Q: What chemical problem does this site pose?

A: The target, a LisH domain-containing protein from Bilateria, presents acidic side chains alongside aromatic and aliphatic ones, spread over helices and loops. A binder must make up for the water it strips from charged groups while fitting the nonpolar surface. All structures and outcomes here are model predictions, plausible but untested by experiment.

Q: The target sequence is: MSLNLQMIRTANKAREADICRSQCRKKNLLLLIMNYLTEEGFVHDYKQLFGNRFVNTAEVLKGETNLDFDAFVICDNIDLDTVLMEFESYHYVKFNKYPKISKKKDGNC

The starting design, a 63-residue minibinder with two helices, is: SVMEEFDELRRLRMDWRRVVREMKAIVKNPGGPNAEERFARLGAELNALEARHAEVDAMVAAH

Modelled complex:
């Protein structure tokens, strides 16, 4: 195999890996979002509270995506809450303060 | 240290998710043995986990 052909195949494998990682991240985001909606929605129904019920939202998300949510389950040690908490932990270790995720529209946070 | 509080939050969240899964499984198949008693016990555990989570969140926020 010539050097030029080897370089082309190596570059193609790197590009394919980047595409796969990006596609996996989009899929994982949808799985994390669906998990958040269904777990928080279940707890809300259990507590018989008004407000952040997500049952209808979860159904609409299923209908608007081509992802088969029934074919996948997120791992036991990860969900949206944990992802945010790990970022908070990481940011505190690195910068000795928590990250600023949001701010009021008319001022600094 | 705040890292000990984050370790506790990790454990509390994993337990919360386990309890939620177990409660959902009972709702899906309510004919299992002692379903009402098991569901009530899990609900009490859920409330205790959320109360402890709120306490640890307050400790983290104090840093």
């Amino acid at each position: 195999m010539s050097l030029n052909l080897q370089m082309i195949r190596t570059a193609n494998k790197a590009r394919e890996a980047d595409i796969c990682r990006s596609q996996c991240r989009k899929k994982n985001l949808l799985l994390l979002i669906m998990n958040y909606l269904t777990e928080e929605g279940f707890v809300h129904d259990y507590k018989q509270l008004f407000g952040n019920r997500f049952v209808n939202t979860a159904e609409v998300l299923k209908g608007e995506t081509n992802l088969d949510f029934d074919a996948f389950v997120i791992c036991d040690n990860i969900d949206l809450d944990t992802v945010l908490m790990e970022f908070e932990s990481y940011h505190y270790v690195k910068f000795n303060k928590y990250p600023k995720i949001s701010k009021k529209k008319d001022g600094n946070c | 240290s705040v890292m000990e509080e984050f370790d506790e939050l990790r454990r509390l969240r994993m337990d919360w998710r386990r309890v939620v899964r177990e409660m959902k499984a009972i709702v899906k198949n309510p004919g299992g043995p002692n379903a009402e008693e098991r569901f009530a016990r899990l609900g009490a555990e859920l409330n205790a986990l959320e109360a402890r989570h709120a306490e640890v969140d307050a400790m983290v926020a104090a840093h």

Each mutant carries one swap in the binder and is compared with the template, the best design so far. Binder Met14, in the first helix, rests against target Asn77. Is Met14Arg predicted to be enhancing, neutral or detrimental for affinity?

A: Detrimental. Arginine finds no lasting partner, so the swap probably gives up a useful contact for nothing.

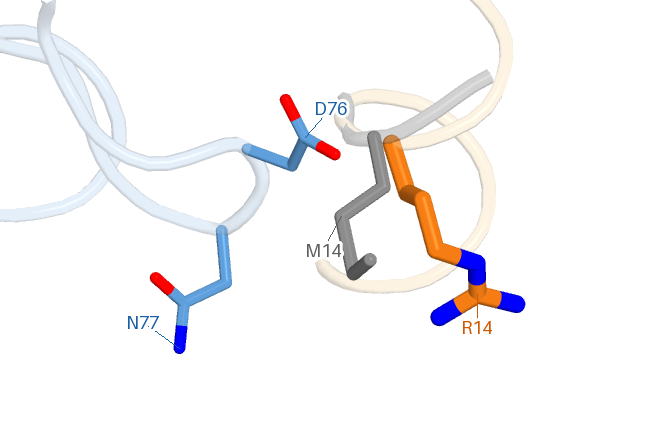
Met14Arg near target Asp76 and Asn77, with the old side chain gray, the new one orange and target residues blue. These views use one predicted model apiece and draw its polar contacts as dashes; some don't hold up in repeat predictions, and the text doesn't count them.

Q: Val2, at the start of that helix, touches target Tyr92. True or false: with Val2Ser, predicted binding falls below the template's.

A: True. Serine still reaches Tyr92, but binder Met3 loses target Val93. A small polar residue may hold this end down less well.

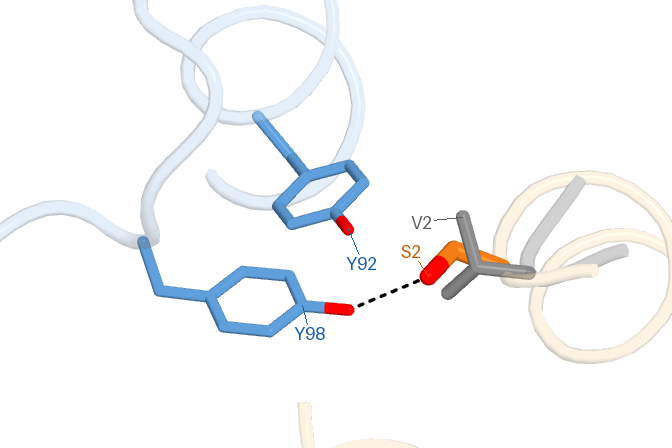
Val2Ser with target Tyr92 and Tyr98.

Q: Lys24, farther along the first helix, lies against target Phe42. Is Lys24Met predicted to bind more strongly or more weakly?

A: More strongly, and it becomes the template. Methionine contacts target Thr38 as well as Phe42, and binder Arg21 gains a salt bridge to target Glu39. An uncharged, flexible chain probably suits this patch better.

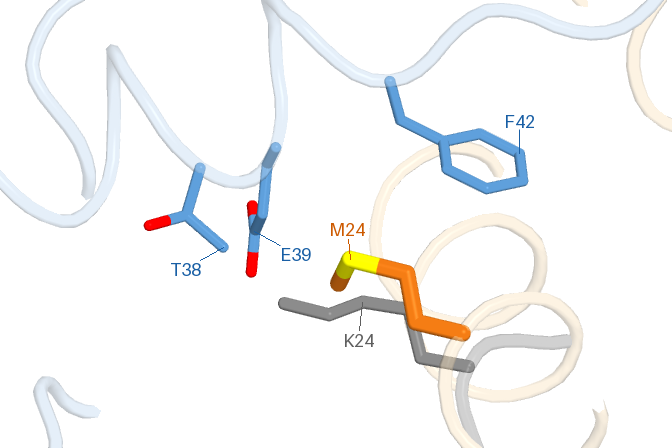
Lys24Met with target Thr38, Glu39 and Phe42.

Q: Arg17, midway along the first helix, forms salt bridges with target Glu39 and Asp79 and hydrogen bonds to the backbone of Cys75, Asp76 and Ile78. How would you classify the predicted effect of Arg17Asn?

A: Detrimental. Asparagine holds only Asp79, through a hydrogen bond and packing. Binder Arg21 trades target Asp76 for the Ile78 backbone. The short, neutral amide apparently cannot replace arginine's network.

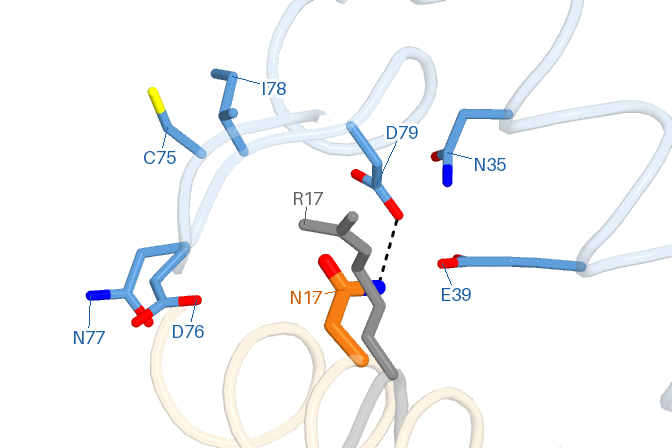
Arg17Asn with target Glu39 and the Cys75 to Asp79 loop.

Q: Leu9, in the first helix, sits against target Met85. True or false: Leu9Lys is expected to bind less well than the template.

A: True. Lysine keeps that contact, and binder Arg17 gains a hydrogen bond to target Asn35, but a charged residue is probably a poorer neighbour for methionine.

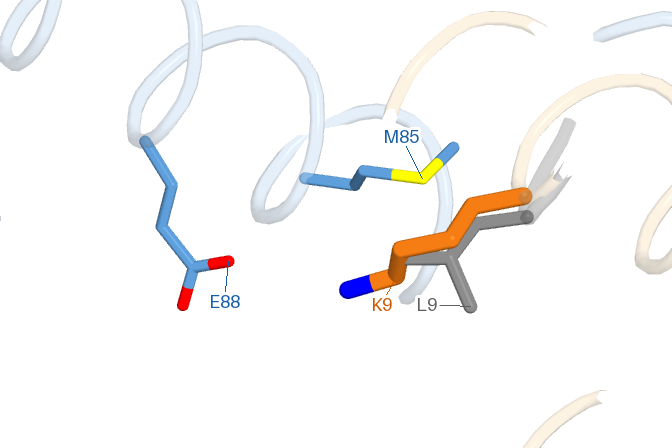
Leu9Lys with target Met85 and Glu88.

Q: Back to Arg17, with its links to the target's acids and loop backbone. Is Arg17Lys a stronger or weaker binder in the model?

A: Weaker. Lysine retains the salt bridges and the bond to target Ile78, but loses the Cys75 and Asp76 backbone. Charge alone seems insufficient: arginine's broad guanidinium group can donate hydrogen bonds in more directions.

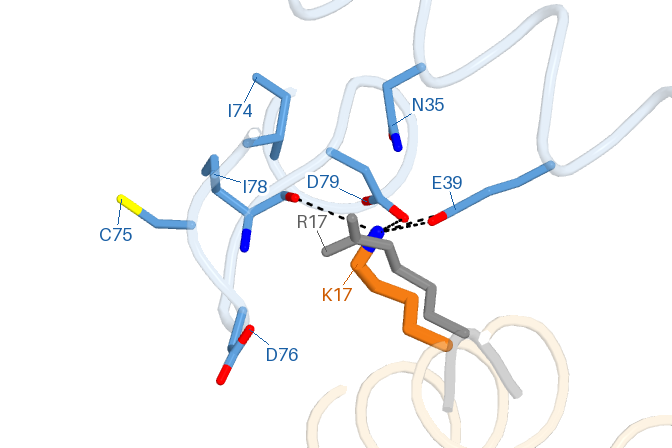
Arg17Lys with target Glu39, Cys75, Asp76, Ile78 and Asp79.

Q: Val60, late in the second helix, touches target Tyr98 and hydrogen bonds to it through its own backbone. Is Val60Trp predicted to enhance affinity, reduce it or leave it unchanged?

A: Reduce it. Tryptophan still touches Tyr98 and forms a hydrogen bond with it, so the contacts offer little explanation. The ring may be too bulky.

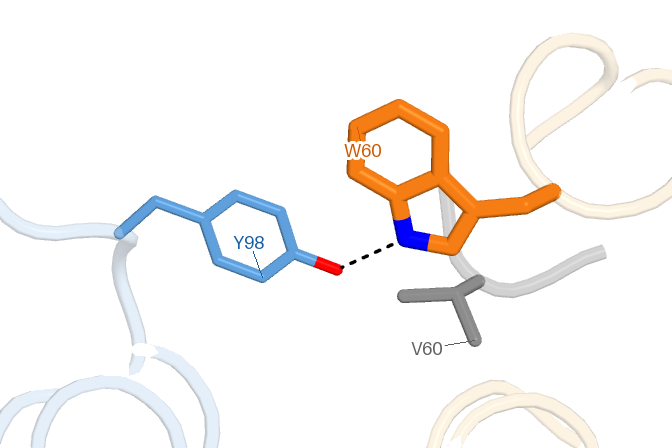
Val60Trp with target Tyr98.

Q: Take Leu9 again, beside target Met85. True or false: Leu9Phe lowers predicted affinity.

A: True. Phenylalanine meets Met85, but binder Met14 loses target Asn77 and binder Val60 loses target Tyr98. The larger ring may shift how the whole binder sits.

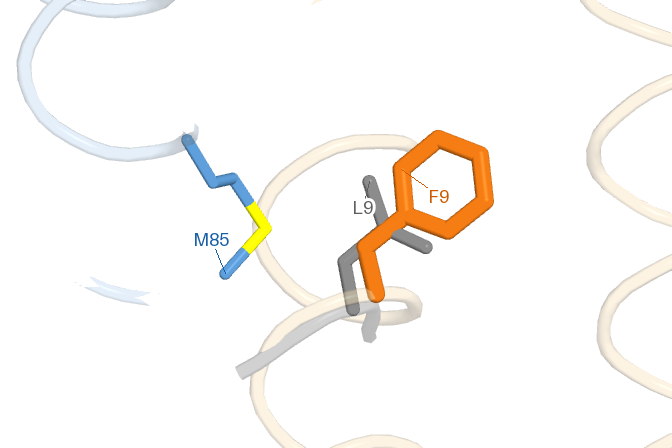
Leu9Phe with target Met85.

Q: Asn47, in the second helix, only grazes target His44. Should Asn47Asp be a stronger or weaker binder, by prediction?

A: Neither; it binds about equally, and the template stays. Aspartate also just brushes His44, perhaps too lightly for its charge to matter.

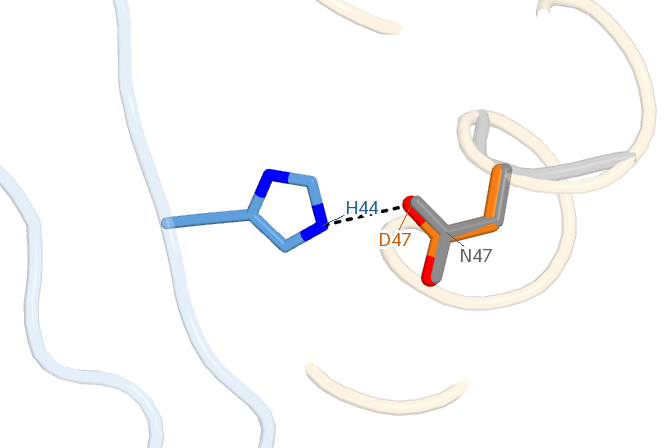
Asn47Asp with target His44.

Q: Arg21, in the first helix, forms salt bridges with target Glu39 and Asp76. Classify the computed effect of Arg21Lys.

A: Detrimental. Lysine keeps Asp76 but lets go of Glu39. Its smaller charged group seems unable to span these acids.

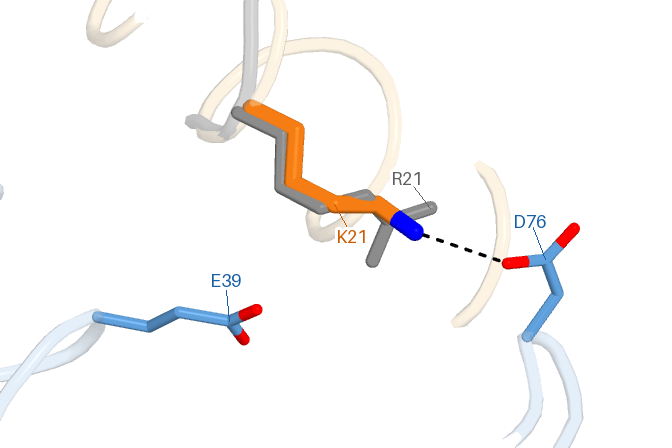
Arg21Lys with target Glu39 and Asp76.

Q: True or false: Arg21Tyr, replacing that same link between target Glu39 and Asp76, weakens predicted binding.

A: True, and by a wide margin. Tyrosine hydrogen bonds to target Asn35 and Glu39, but this position's salt bridges vanish. Binder Arg13 picks up Glu39, while binder Met14, Trp16 and Val20 lose packing contacts. A rigid, neutral ring probably both leaves the acids less well paired and disturbs its neighbours.

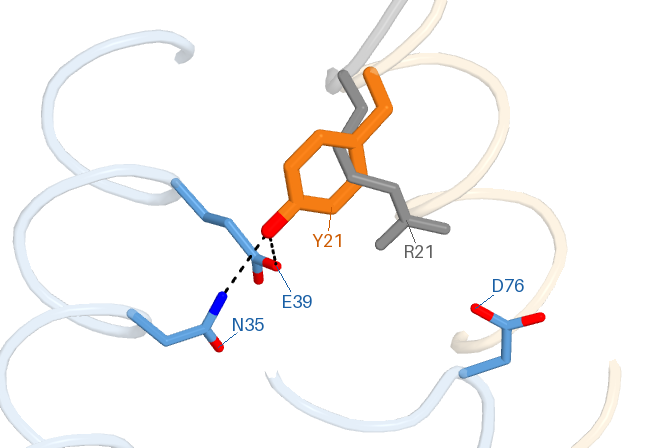
Arg21Tyr with target Asn35, Glu39 and Asp76.

Q: What about Arg17Gln, at the arginine joining target Glu39 to the loop around Asp79? Stronger or weaker, as modelled?

A: Weaker. Glutamine bonds to the backbone of target Asn77 and Ile78, and binder Arg21 reaches that of target Ile74. These bonds apparently cannot make up for the lost salt bridges.

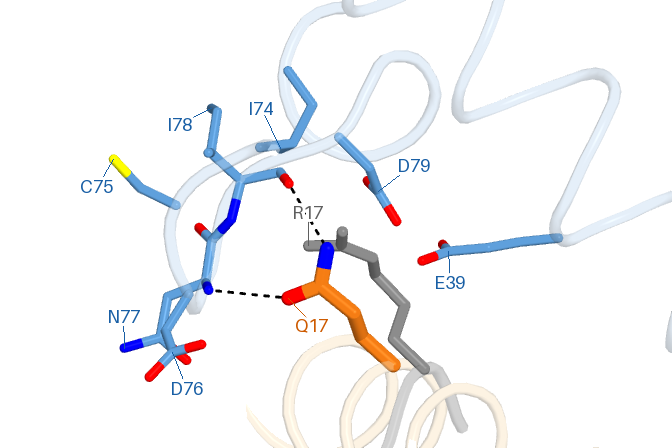
Arg17Gln with target Glu39 and the Ile74 to Asp79 stretch.

Q: Arg17Glu replaces the same partner of target Glu39 and Asp79. Enhancing, neutral or detrimental in the prediction?

A: Severely detrimental. The model cannot place this mutant on the target with confidence, so no new contacts can be described. Glutamate would probably be repelled by the acids and backbone carbonyls that arginine engages.

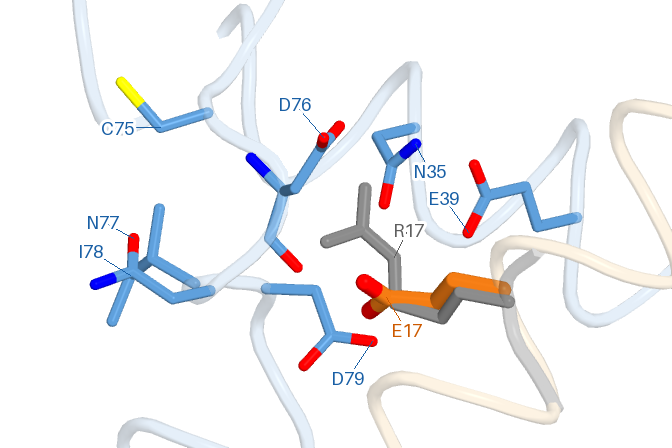
Arg17Glu laid onto the template's pose, with target Glu39, Asp76 and Asp79.

Q: True or false: with Leu9Gln, at the contact with target Met85, the binder is expected to fall short of the template.

A: True. Glutamine still touches Met85, but binder Phe6 leaves that residue and picks up target Tyr92. Binder Arg13 and Arg17 add contacts with target Asp79 and Asn35, respectively, without rescuing it. Taken with lysine and phenylalanine, this suggests that leucine's shape and nonpolar character both count.

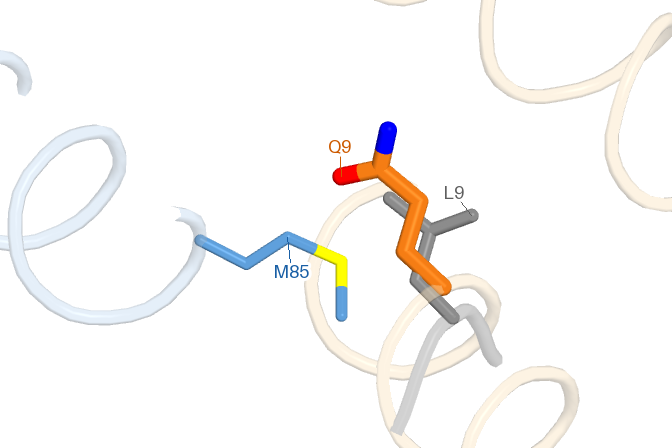
Leu9Gln with target Met85.

Q: Leu46, in the template's second helix, makes only glancing contact with target His44. Is Leu46Ile predicted to be stronger or weaker?

A: Neither; it is roughly equivalent and is not carried forward. Isoleucine settles against His44, but exchanging similar nonpolar chains here seems to matter little.

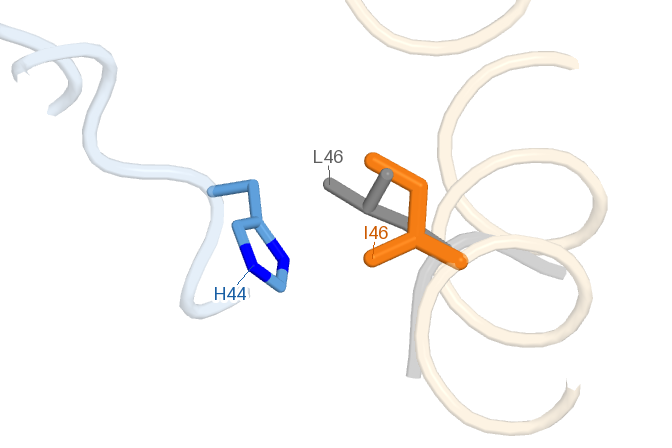
Leu46Ile with target His44.

Q: His53, also in the second helix, has no consistent contact with the target. How does the model classify His53Arg?

A: Enhancing, so this mutant is the new template. Arginine forms a salt bridge with target Asp81, and binder Arg17 gains a hydrogen bond to target Asn35. The longer, reliably charged side chain probably reaches an acid that histidine cannot.

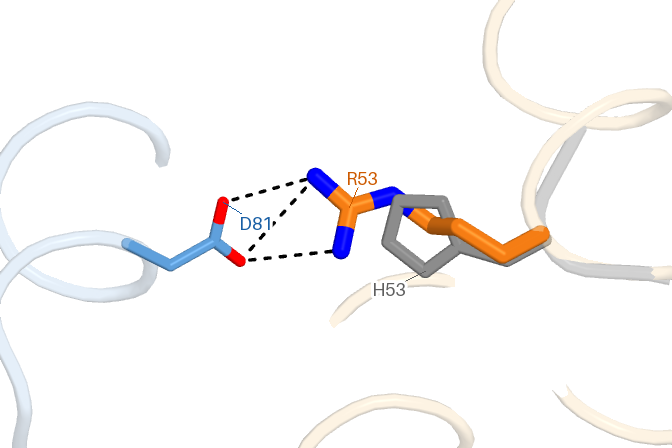
His53Arg with target Asp81.

Q: Phe6, in the first helix, nestles among target Met85, Glu88, Ser89 and Tyr98. True or false: Phe6His reduces predicted affinity.

A: True. Histidine touches Ser89 and hydrogen bonds to Tyr98, but loses Met85 and Glu88, and binder Val60 loses its backbone bond to Tyr98. The smaller, more polar ring likely fills this space poorly.

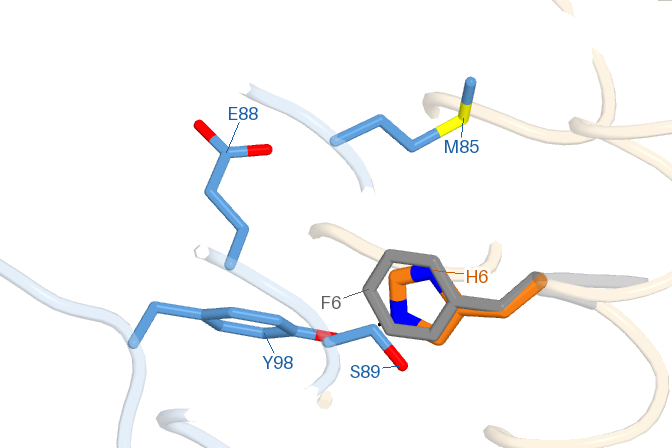
Phe6His with target Met85, Glu88, Ser89 and Tyr98.

Q: Met23, in the first helix, lies against target Phe42 and His44. Is Met23Ile expected to be a stronger binder or a weaker one?

A: A much weaker one. Isoleucine keeps Phe42 but exchanges His44 for target Tyr46, and binder Phe39 loses Phe42. Branching close to the backbone may prevent the fit that flexible methionine achieves.

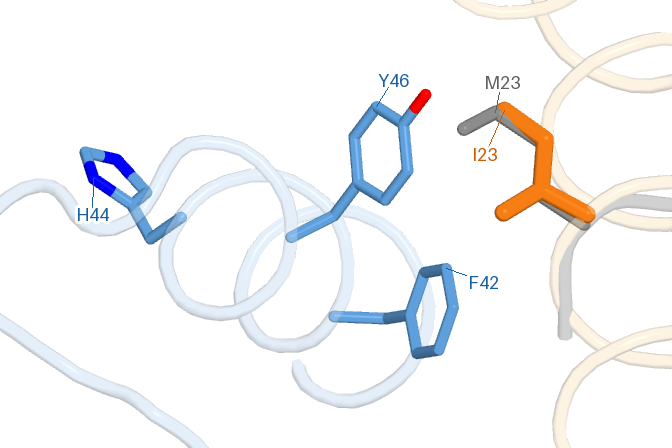
Met23Ile with target Phe42, His44 and Tyr46.

Q: Which design is best overall?

A: The one carrying Lys24Met and His53Arg. It is predicted to bind far better than the starting design, with a confidently modelled interface. Its sequence is: SVMEEFDELRRLRMDWRRVVREMMAIVKNPGGPNAEERFARLGAELNALEARRAEVDAMVAAH

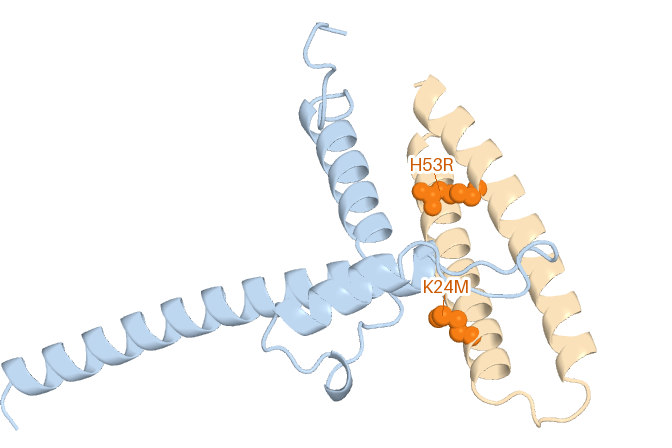
The final complex, with the target pale blue, the binder pale orange and the side chains that differ from the start shown as orange spheres.

Q: What does this target want from a binder?

A: The predictions favor arginines facing the acidic centre, with nonpolar packing on either side. Binder Arg17 ties target Glu39 and Asp79 to the loop backbone, Arg21 spans Glu39 and Asp76, and Arg53 pairs with Asp81. Binder Arg10 and Arg13 also form salt bridges, though no swap tests them.

On one side, the model favors binder Phe6 and Leu9 against target Met85, with valines at positions 2 and 60 against target Tyr92 and Tyr98. On the other, it favors methionines at 23 and 24 around target Phe42. Binder positions 46 and 47 tolerate the conservative swaps tried.

The predictions argue most strongly against a negative charge at binder position 17, tyrosine at 21 and isoleucine at 23. They also discourage lysine as a stand-in for Arg17 or Arg21, polar residues at 2, 6 or 9, and larger rings at 9 or 60. Added positive charge is favored where it finds a partner, as at 53, while position 14 does better with methionine against target Asn77.